Reshaping a nanobody against an alphaproteobacterial membrane-binding protein

Our target is a membrane-binding protein from Alphaproteobacteria, or possibly one domain of it: MNRLTPILLTTLLCLTSSIALGETVSTSDLEKRSGIIYKKKSNIPFTGSVKGSSVDGYFFKKTYKNGQVAGPYESYHKNGQLWFRGSFKNGKYEGRWESYYSDGRLNHQYTGTYKNGEKISD

We start from this 124-residue nanobody: QVQLQESGGGLVQAGGSLRLSCATSTHNFPPFFMAWFRQAPGKEREFVAVLRVSDGSADYANSVKNRFTISRDNAKNTVYLQMNSLKPEDTAVYYCAAEEPGTDYIGGKRNFNWGQGTQVTVSS

This is the structural model for those sequences.
């Protein structure tokens, strides 16, 4: 009987515990290989958060698990007002999503409850 | 993930016009930026135009300013690129791109979902 499975499981648990401490990186630290997000020079799919900004001045914080977008998402208009708040599950929009215009009015087009990437209610 | 389908390309004489269309497949989470890029043979993809869904504002590359117009039909989730006064140097494959919260940033750059592109050929 090979004991590789218990050792691999123990190694995964240690990595998961370390990753759960909330590492945050910039977008320039990431690369994508075969559809999976990694830190540059790492062979372990990225788990943690990334902060970034666009050339249009909006900025965001996005969470990844095992190289796929998963967990909290927030973004802000360039004037600092909240733009989007929501979460992902397995790469898809999931749960309550809220969106606002730069003047703080609710954006009903995006705002709602999502399941498996689909808007199921307002 | 939003899916994109470009159409409307073709062969046109210099000075002529074309309208490109980009239909989005998702109505439940519309992209917040819609853009057109183009790629001529042997060159890198270059920016052409962007429409910001939130306020309807648009920006253009200098090479197409005052000749091209980006617009959106909110009811159909379709973005258009009206191309007037076409020149041979506008010859390229034109790609629609969209940004949404799920869009990845790789190496500090957006990793757009791209369509297959539509060929525009402008003859002299």
């Amino acid at each position: 009987m090979n004991r590789l499975t218990p050792i691999l499981l123990t190694t995964l648990l240690c990595l998961t515990s370390s990753i759960a401490l909330g590492e945050t990186v910039s977008t320039s630290d990431l690369e994508k290989r075969s559809g999976i997000i990694y830190k540059k020079k790492s062979n372990i799919p990225f788990t943690g958060s990334v902060k970034g900004s666009s050339v249009d001045g909006y900025f965001f914080k996005k969470t990844y698990k095992n190289g796929q977008v998963a967990g909290p998402y927030e973004s802000y208009h360039k004037n600092g007002q909240l733009w989007f708040r929501g979460s992902f599950k397995n790469g898809k929009y999931e749960g309550r999503w809220e969106s606002y215009y730069s003047d703080g009015r609710l954006n009903h087009q995006y705002t709602g409850t999502y399941k498996n990437g689909e808007k199921i209610s307002d | 993930q939003v899916q994109l389908q470009e159409s409307g390309g073709g062969l046109v004489q210099a000075g002529g016009s074309l309208r490109l269309s980009c239909a989005t497949s998702t109505h439940n989470f519309p992209p917040f930026f819609m853009a057109w890029f183009r790629q001529a043979p042997g060159k890198e993809r270059e920016f052409v135009a962007v429409l910001r869904v939130s306020d309807g504002s648009a920006d253009y590359a200098n090479s197409v300013k005052n000749r091209f117009t980006i617009s959106r039909d909110n009811a159909k989730n379709t973005v258009y690129l009206q191309m007037n006064s076409l020149k041979p140097e506008d010859t390229a494959v034109y790609y629609c791109a969209a940004e949404e919260p799920g869009t990845d940033y790789i190496g500090g750059k957006r990793n757009f979902n791209w369509g297959q592109g539509t060929q525009v050929t402008v003859s002299s």

The site is rich in aromatic residues, including the target's Tyr58, Tyr73, Trp83, Phe84, Tyr93, Trp97 and Tyr110, with charges at Lys32, Asp56 and Lys62. The binder meets it through the CDR1 and CDR3 loops. Numbering runs sequentially along each chain, with no antibody scheme.

Every structure and binding outcome here comes from computation rather than experiment. We compare each mutant with the baseline, the best design so far.

1. F29W+P101L in the binder is expected to lower affinity sharply. The mutant cannot be placed reliably on the target, so we have only the old contacts. Binder Phe29 and Pro101 both lie against target Phe84, Tyr93 and Trp97. Larger side chains may not fit there, but we cannot separate the swaps.

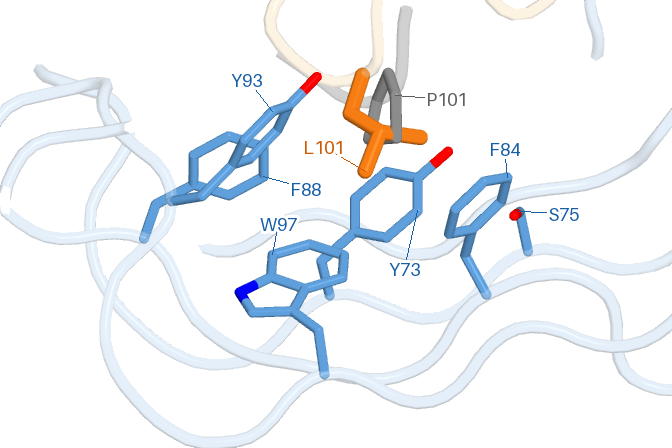
P101L, with the old side chain gray, the new one orange, and target residues including Tyr73, Phe84, Tyr93 and Trp97 blue. Throughout, dashed lines are the polar contacts of just the one model drawn; the description keeps to bonds found in a majority of the models.

2. Computationally, the binder carrying F29Y+D104S binds less well than the baseline. Of Phe29's aromatic partners on the target, tyrosine keeps only Tyr93. Serine at 104 makes a backbone hydrogen bond to target Lys62, but gives up aspartate's salt bridge to Lys32, hydrogen bond to Tyr64 and contact with Ile37. Either swap could be responsible.

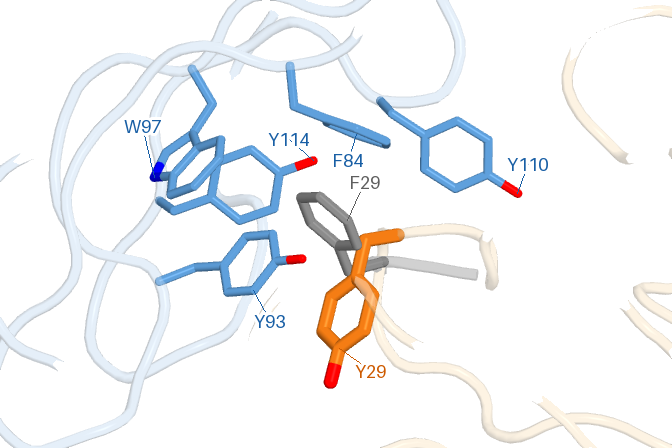
F29Y among target Phe84, Tyr93, Trp97, Tyr110 and Tyr114.

3. The bottom line on F29Y+P31H is that predicted binding is about the same, so the baseline stays. Binder Tyr29 trades aromatic packing for a backbone hydrogen bond to target Tyr110, which the new His31 both touches and hydrogen-bonds. Binder Pro30 shifts onto target Phe84, Tyr93 and Tyr114, perhaps compensating for the departed ring.

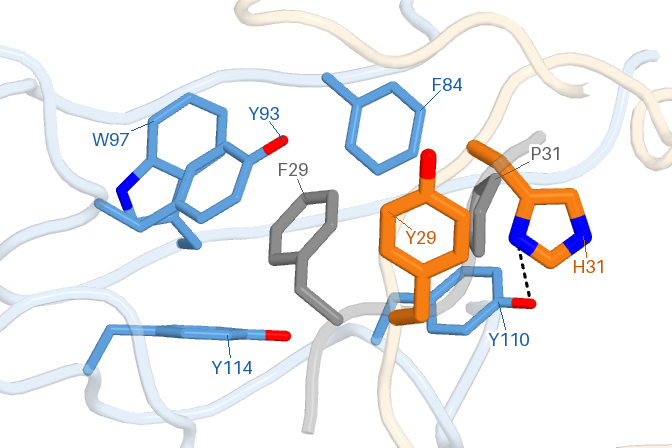
F29Y+P31H beside target Phe84, Tyr93, Tyr110 and Tyr114.

4. The F33W+I106Q mutant may well bind less tightly than the baseline, according to the prediction. Binder Phe33 rests against target Asp56, Tyr58 and Trp83, whereas the larger tryptophan only grazes Asp56. Glutamine at 106 still reaches target Glu31 and Lys32. The lost ring packing is a plausible cause, though neither swap is tested alone.

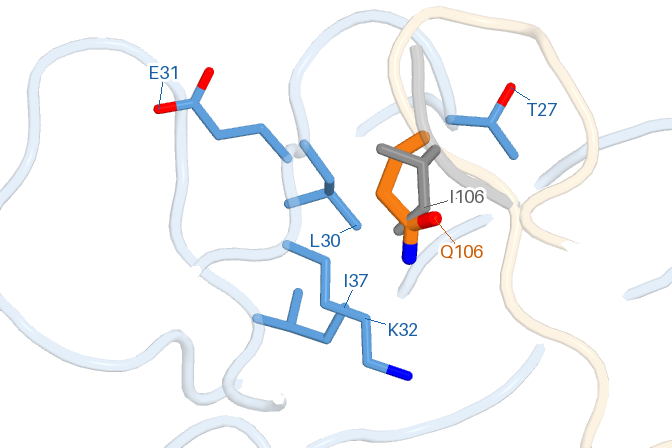
I106Q beside target Leu30, Glu31, Lys32 and Ile37.

5. F32V+T103Y is expected to lower affinity a great deal. Binder Val32 keeps target Trp83 and Phe84 and adds Tyr110, but loses Tyr58. Tyrosine at 103 drops threonine's backbone hydrogen bond to target Lys62, and binder Pro101 loses both Lys62 and Trp97. Neighboring loop residues find new polar contacts, apparently too little to compensate.

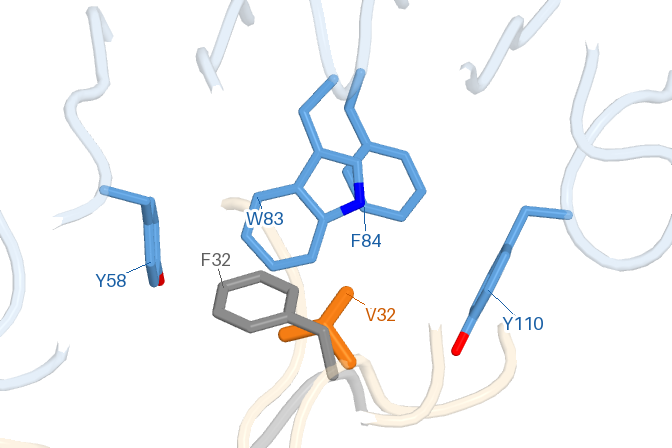
F32V among target Tyr58, Trp83, Phe84 and Tyr110.

6. Computationally, the binder carrying F29L compares very unfavorably with the baseline. Where phenylalanine spans target Phe84, Tyr93, Trp97, Tyr110 and Tyr114, leucine reaches only Tyr93. Binder Pro30 and Pro101 also lose backbone hydrogen bonds. In this background, the flat ring seems to help seat both loops.

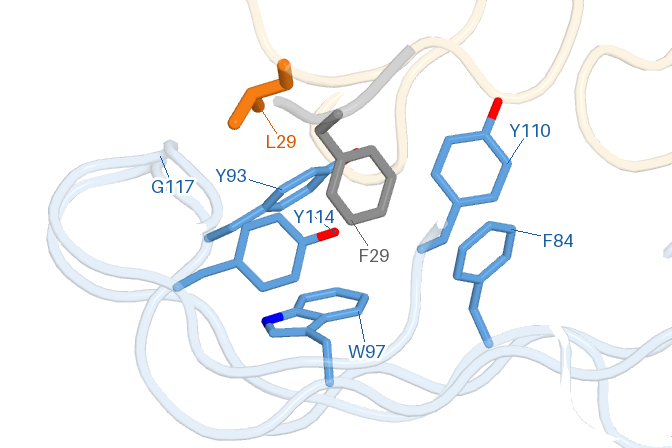
F29L among target Phe84, Tyr93, Trp97, Tyr110 and Tyr114.

7. For N28R+P101L, the bottom line is much poorer predicted binding. No dependable bound structure emerges. In the baseline, binder Asn28 touches target Lys119 and bonds through its backbone to Tyr114, while binder Pro101 nestles among aromatic rings. Both mutants containing P101L fare alike, suggesting that proline's compact, rigid ring matters, although each carries another swap.

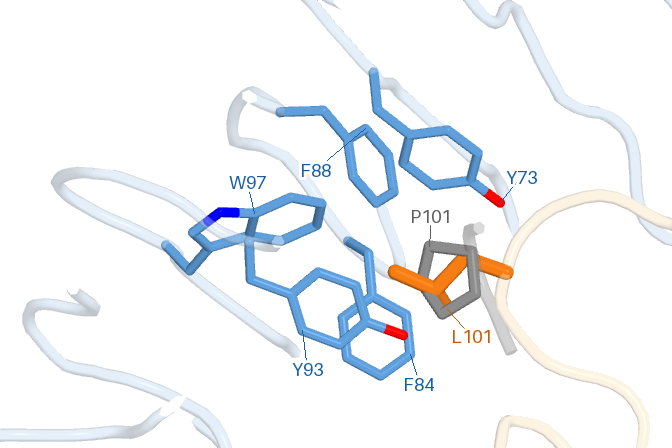
P101L among target Tyr73, Phe84, Phe88, Tyr93 and Trp97.

8. The F29L+F32Y mutant may well bind more tightly, as modelled, and becomes the baseline. Binder Tyr32 keeps phenylalanine's packing against target Tyr58, Trp83 and Phe84, and adds hydrogen bonds to Tyr73 and Ser75. Binder Leu29 gives up aromatic packing for a backbone bond to target Tyr110, while binder Asn28 engages target Gln109. Since F29L alone fares so badly, we can credit F32Y with the rescue, probably because its hydroxyl finds polar partners without displacing the ring.

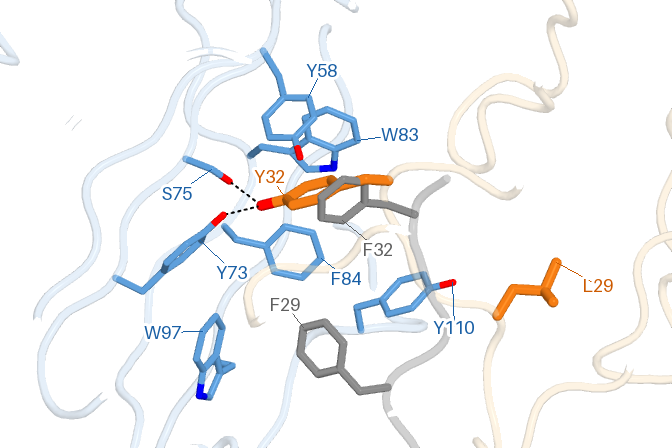
F29L+F32Y with target Tyr58, Tyr73, Ser75, Trp83, Phe84 and Tyr110.

9. I106V in the binder is expected to raise affinity, and we carry it forward. Valine, one carbon smaller, touches the same target residues as isoleucine in the baseline: Leu30, Glu31 and Ile37. Binder Pro101 gains target Phe88, and binder Asp104 gains target Ile37 but loses a salt bridge to Lys62. The loop may settle more snugly, but the contacts offer no clear explanation.

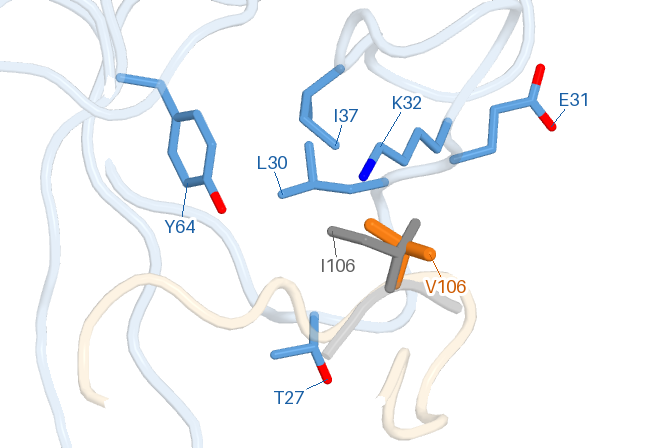
I106V beside target Leu30, Glu31, Lys32 and Ile37.

10. Computationally, the L29W+R110N mutant binds less well than the baseline. Binder Trp29 merely brushes target Tyr110, losing leucine's backbone bond, and binder Asn28 lets go of target Gln109. Binder Arg110 forms a salt bridge with target Asp56, whereas the shorter, neutral asparagine finds no lasting partner. Both losses could contribute.

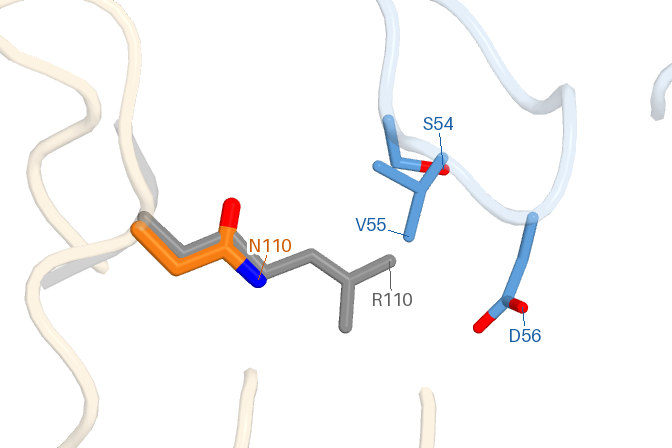
R110N near target Ser54, Val55 and Asp56.

11. The bottom line on G102Y+V106K is far poorer predicted binding. The complex is too uncertain to read. In the baseline, binder Gly102 skims target Lys62, Phe88 and Tyr93, and binder Val106 rests on target Leu30, Glu31 and Ile37. A bulky ring may crowd the loop, or a charge may suit that partly greasy patch poorly.

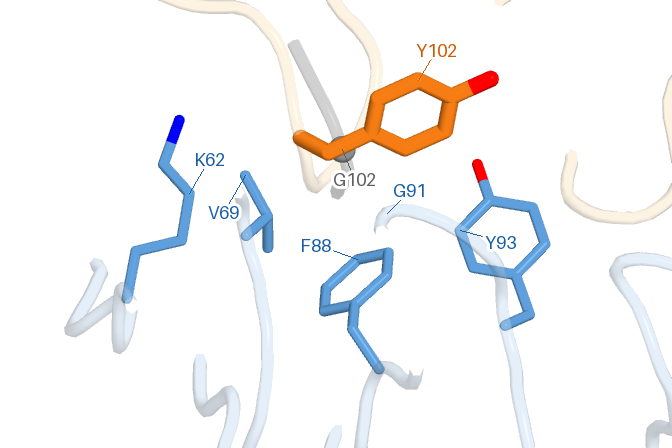
G102Y near target Lys62, Phe88 and Tyr93.

12. Taken alone, S54F may well give weaker predicted binding than the baseline. In the binder's CDR2, serine hardly reaches target Trp83, while phenylalanine lies against Trp83 and Tyr101. Binder Leu29 gains aromatic contacts too, but binder Asn28 loses its hydrogen bonds to target Gln109. The added packing seems not to repay that rearrangement.

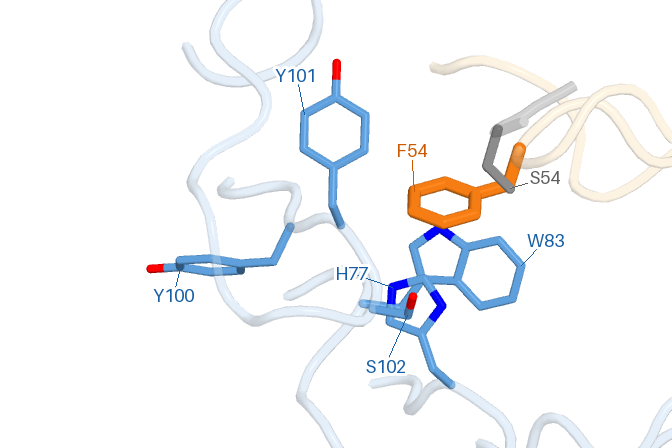
S54F near target Trp83 and Tyr101.

13. E99D+G102S is expected to raise affinity, giving us a new baseline. Binder Asp99 keeps glutamate's hydrogen bond to target Tyr58, though not its packing. Where glycine made only glancing contact, binder Ser102 sits against target Phe88 and hydrogen-bonds to Tyr93 through both backbone and side chain. A small hydroxyl group appears to suit that spot, but the gain belongs to the pair.

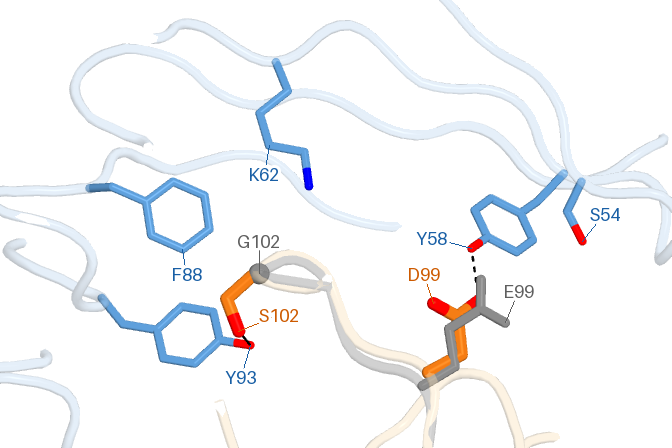
E99D+G102S with target Tyr58, Lys62, Phe88 and Tyr93.

14. Computationally, the binder carrying Y32L+D99E binds far less well than the baseline. Binder Leu32 retains target Tyr58, Trp83 and Phe84, but has no hydroxyl for Tyr73 and Ser75. Binder Asn28 also loses target Gln109. Glutamate at 99 restores its earlier packing on target Tyr58, so the missing tyrosine is the likelier cause, though it is not isolated.

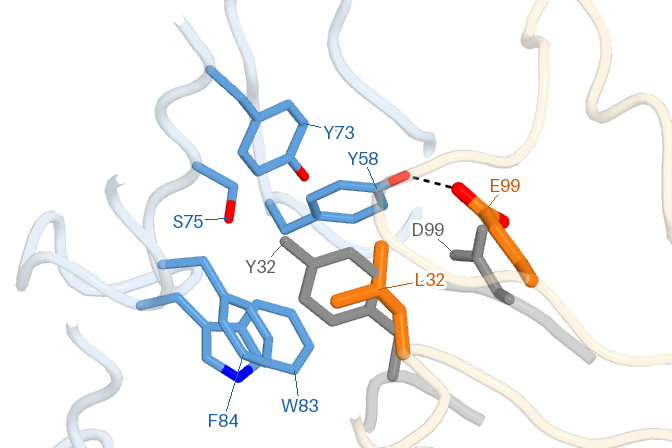
Y32L+D99E among target Tyr58, Tyr73, Ser75, Trp83 and Phe84.

15. For L29P+F33A, the bottom line is poorer predicted binding. Proline preserves leucine's backbone bond to target Tyr110, but binder Asn28 loses part of its hold on target Gln109. Alanine scarcely reaches target Asp56, against which phenylalanine rested, and binder Asp99 now sits near that same negative charge. Lost packing and repulsion may both play a part.

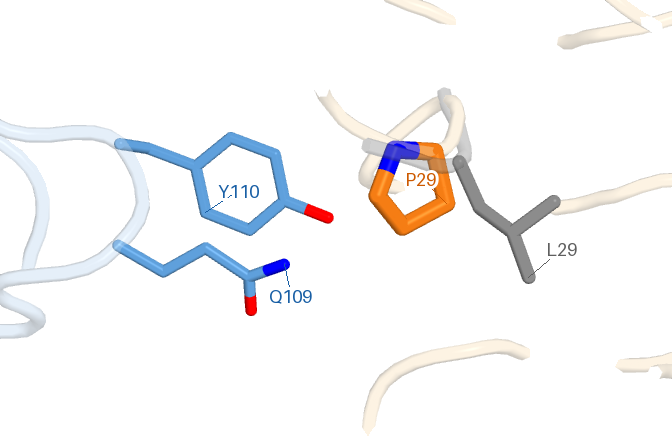
L29P beside target Gln109 and Tyr110.

The best design overall is mutant 13, which carries F29L+F32Y+E99D+G102S+I106V. It is predicted to bind far better than the start, with a confidently modelled interface.

Here is its sequence: QVQLQESGGGLVQAGGSLRLSCATSTHNLPPYFMAWFRQAPGKEREFVAVLRVSDGSADYANSVKNRFTISRDNAKNTVYLQMNSLKPEDTAVYYCAADEPSTDYVGGKRNFNWGQGTQVTVSS

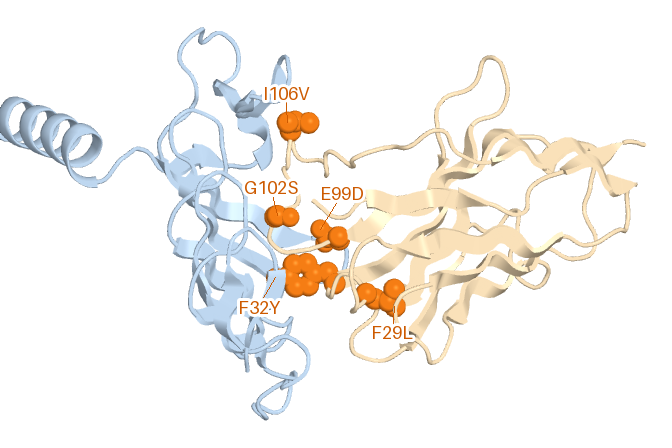
The final complex, with the target pale blue, the binder pale orange, and side chains that differ from the start as orange spheres.

So what does this target want? In the binder's CDR1, the predictions favor tyrosine at 32, with a ring for target Tyr58, Trp83 and Phe84 and a hydroxyl for Tyr73 and Ser75. They also favor keeping binder Asn28 on target Gln109, and binder Phe33 against target Asp56. Position 29 depends on context: leucine is costly alongside binder Phe32 but works alongside Tyr32.

In CDR3, they favor compact side chains: proline at 101 among the aromatic rings, serine at 102 together with aspartate at 99, and valine at 106. The preferred design also pairs charges, setting binder Asp104 against target Lys32, and binder Arg52 and Arg110 against target Asp56.

The predictions discourage stripping the rings from binder positions 32 and 33, removing the charges at 104 and 110, or adding bulk at 29, 33, 54 and 101 to 103 with large hydrophobic side chains. Most of those warnings come from paired swaps, so they are less certain for any one position.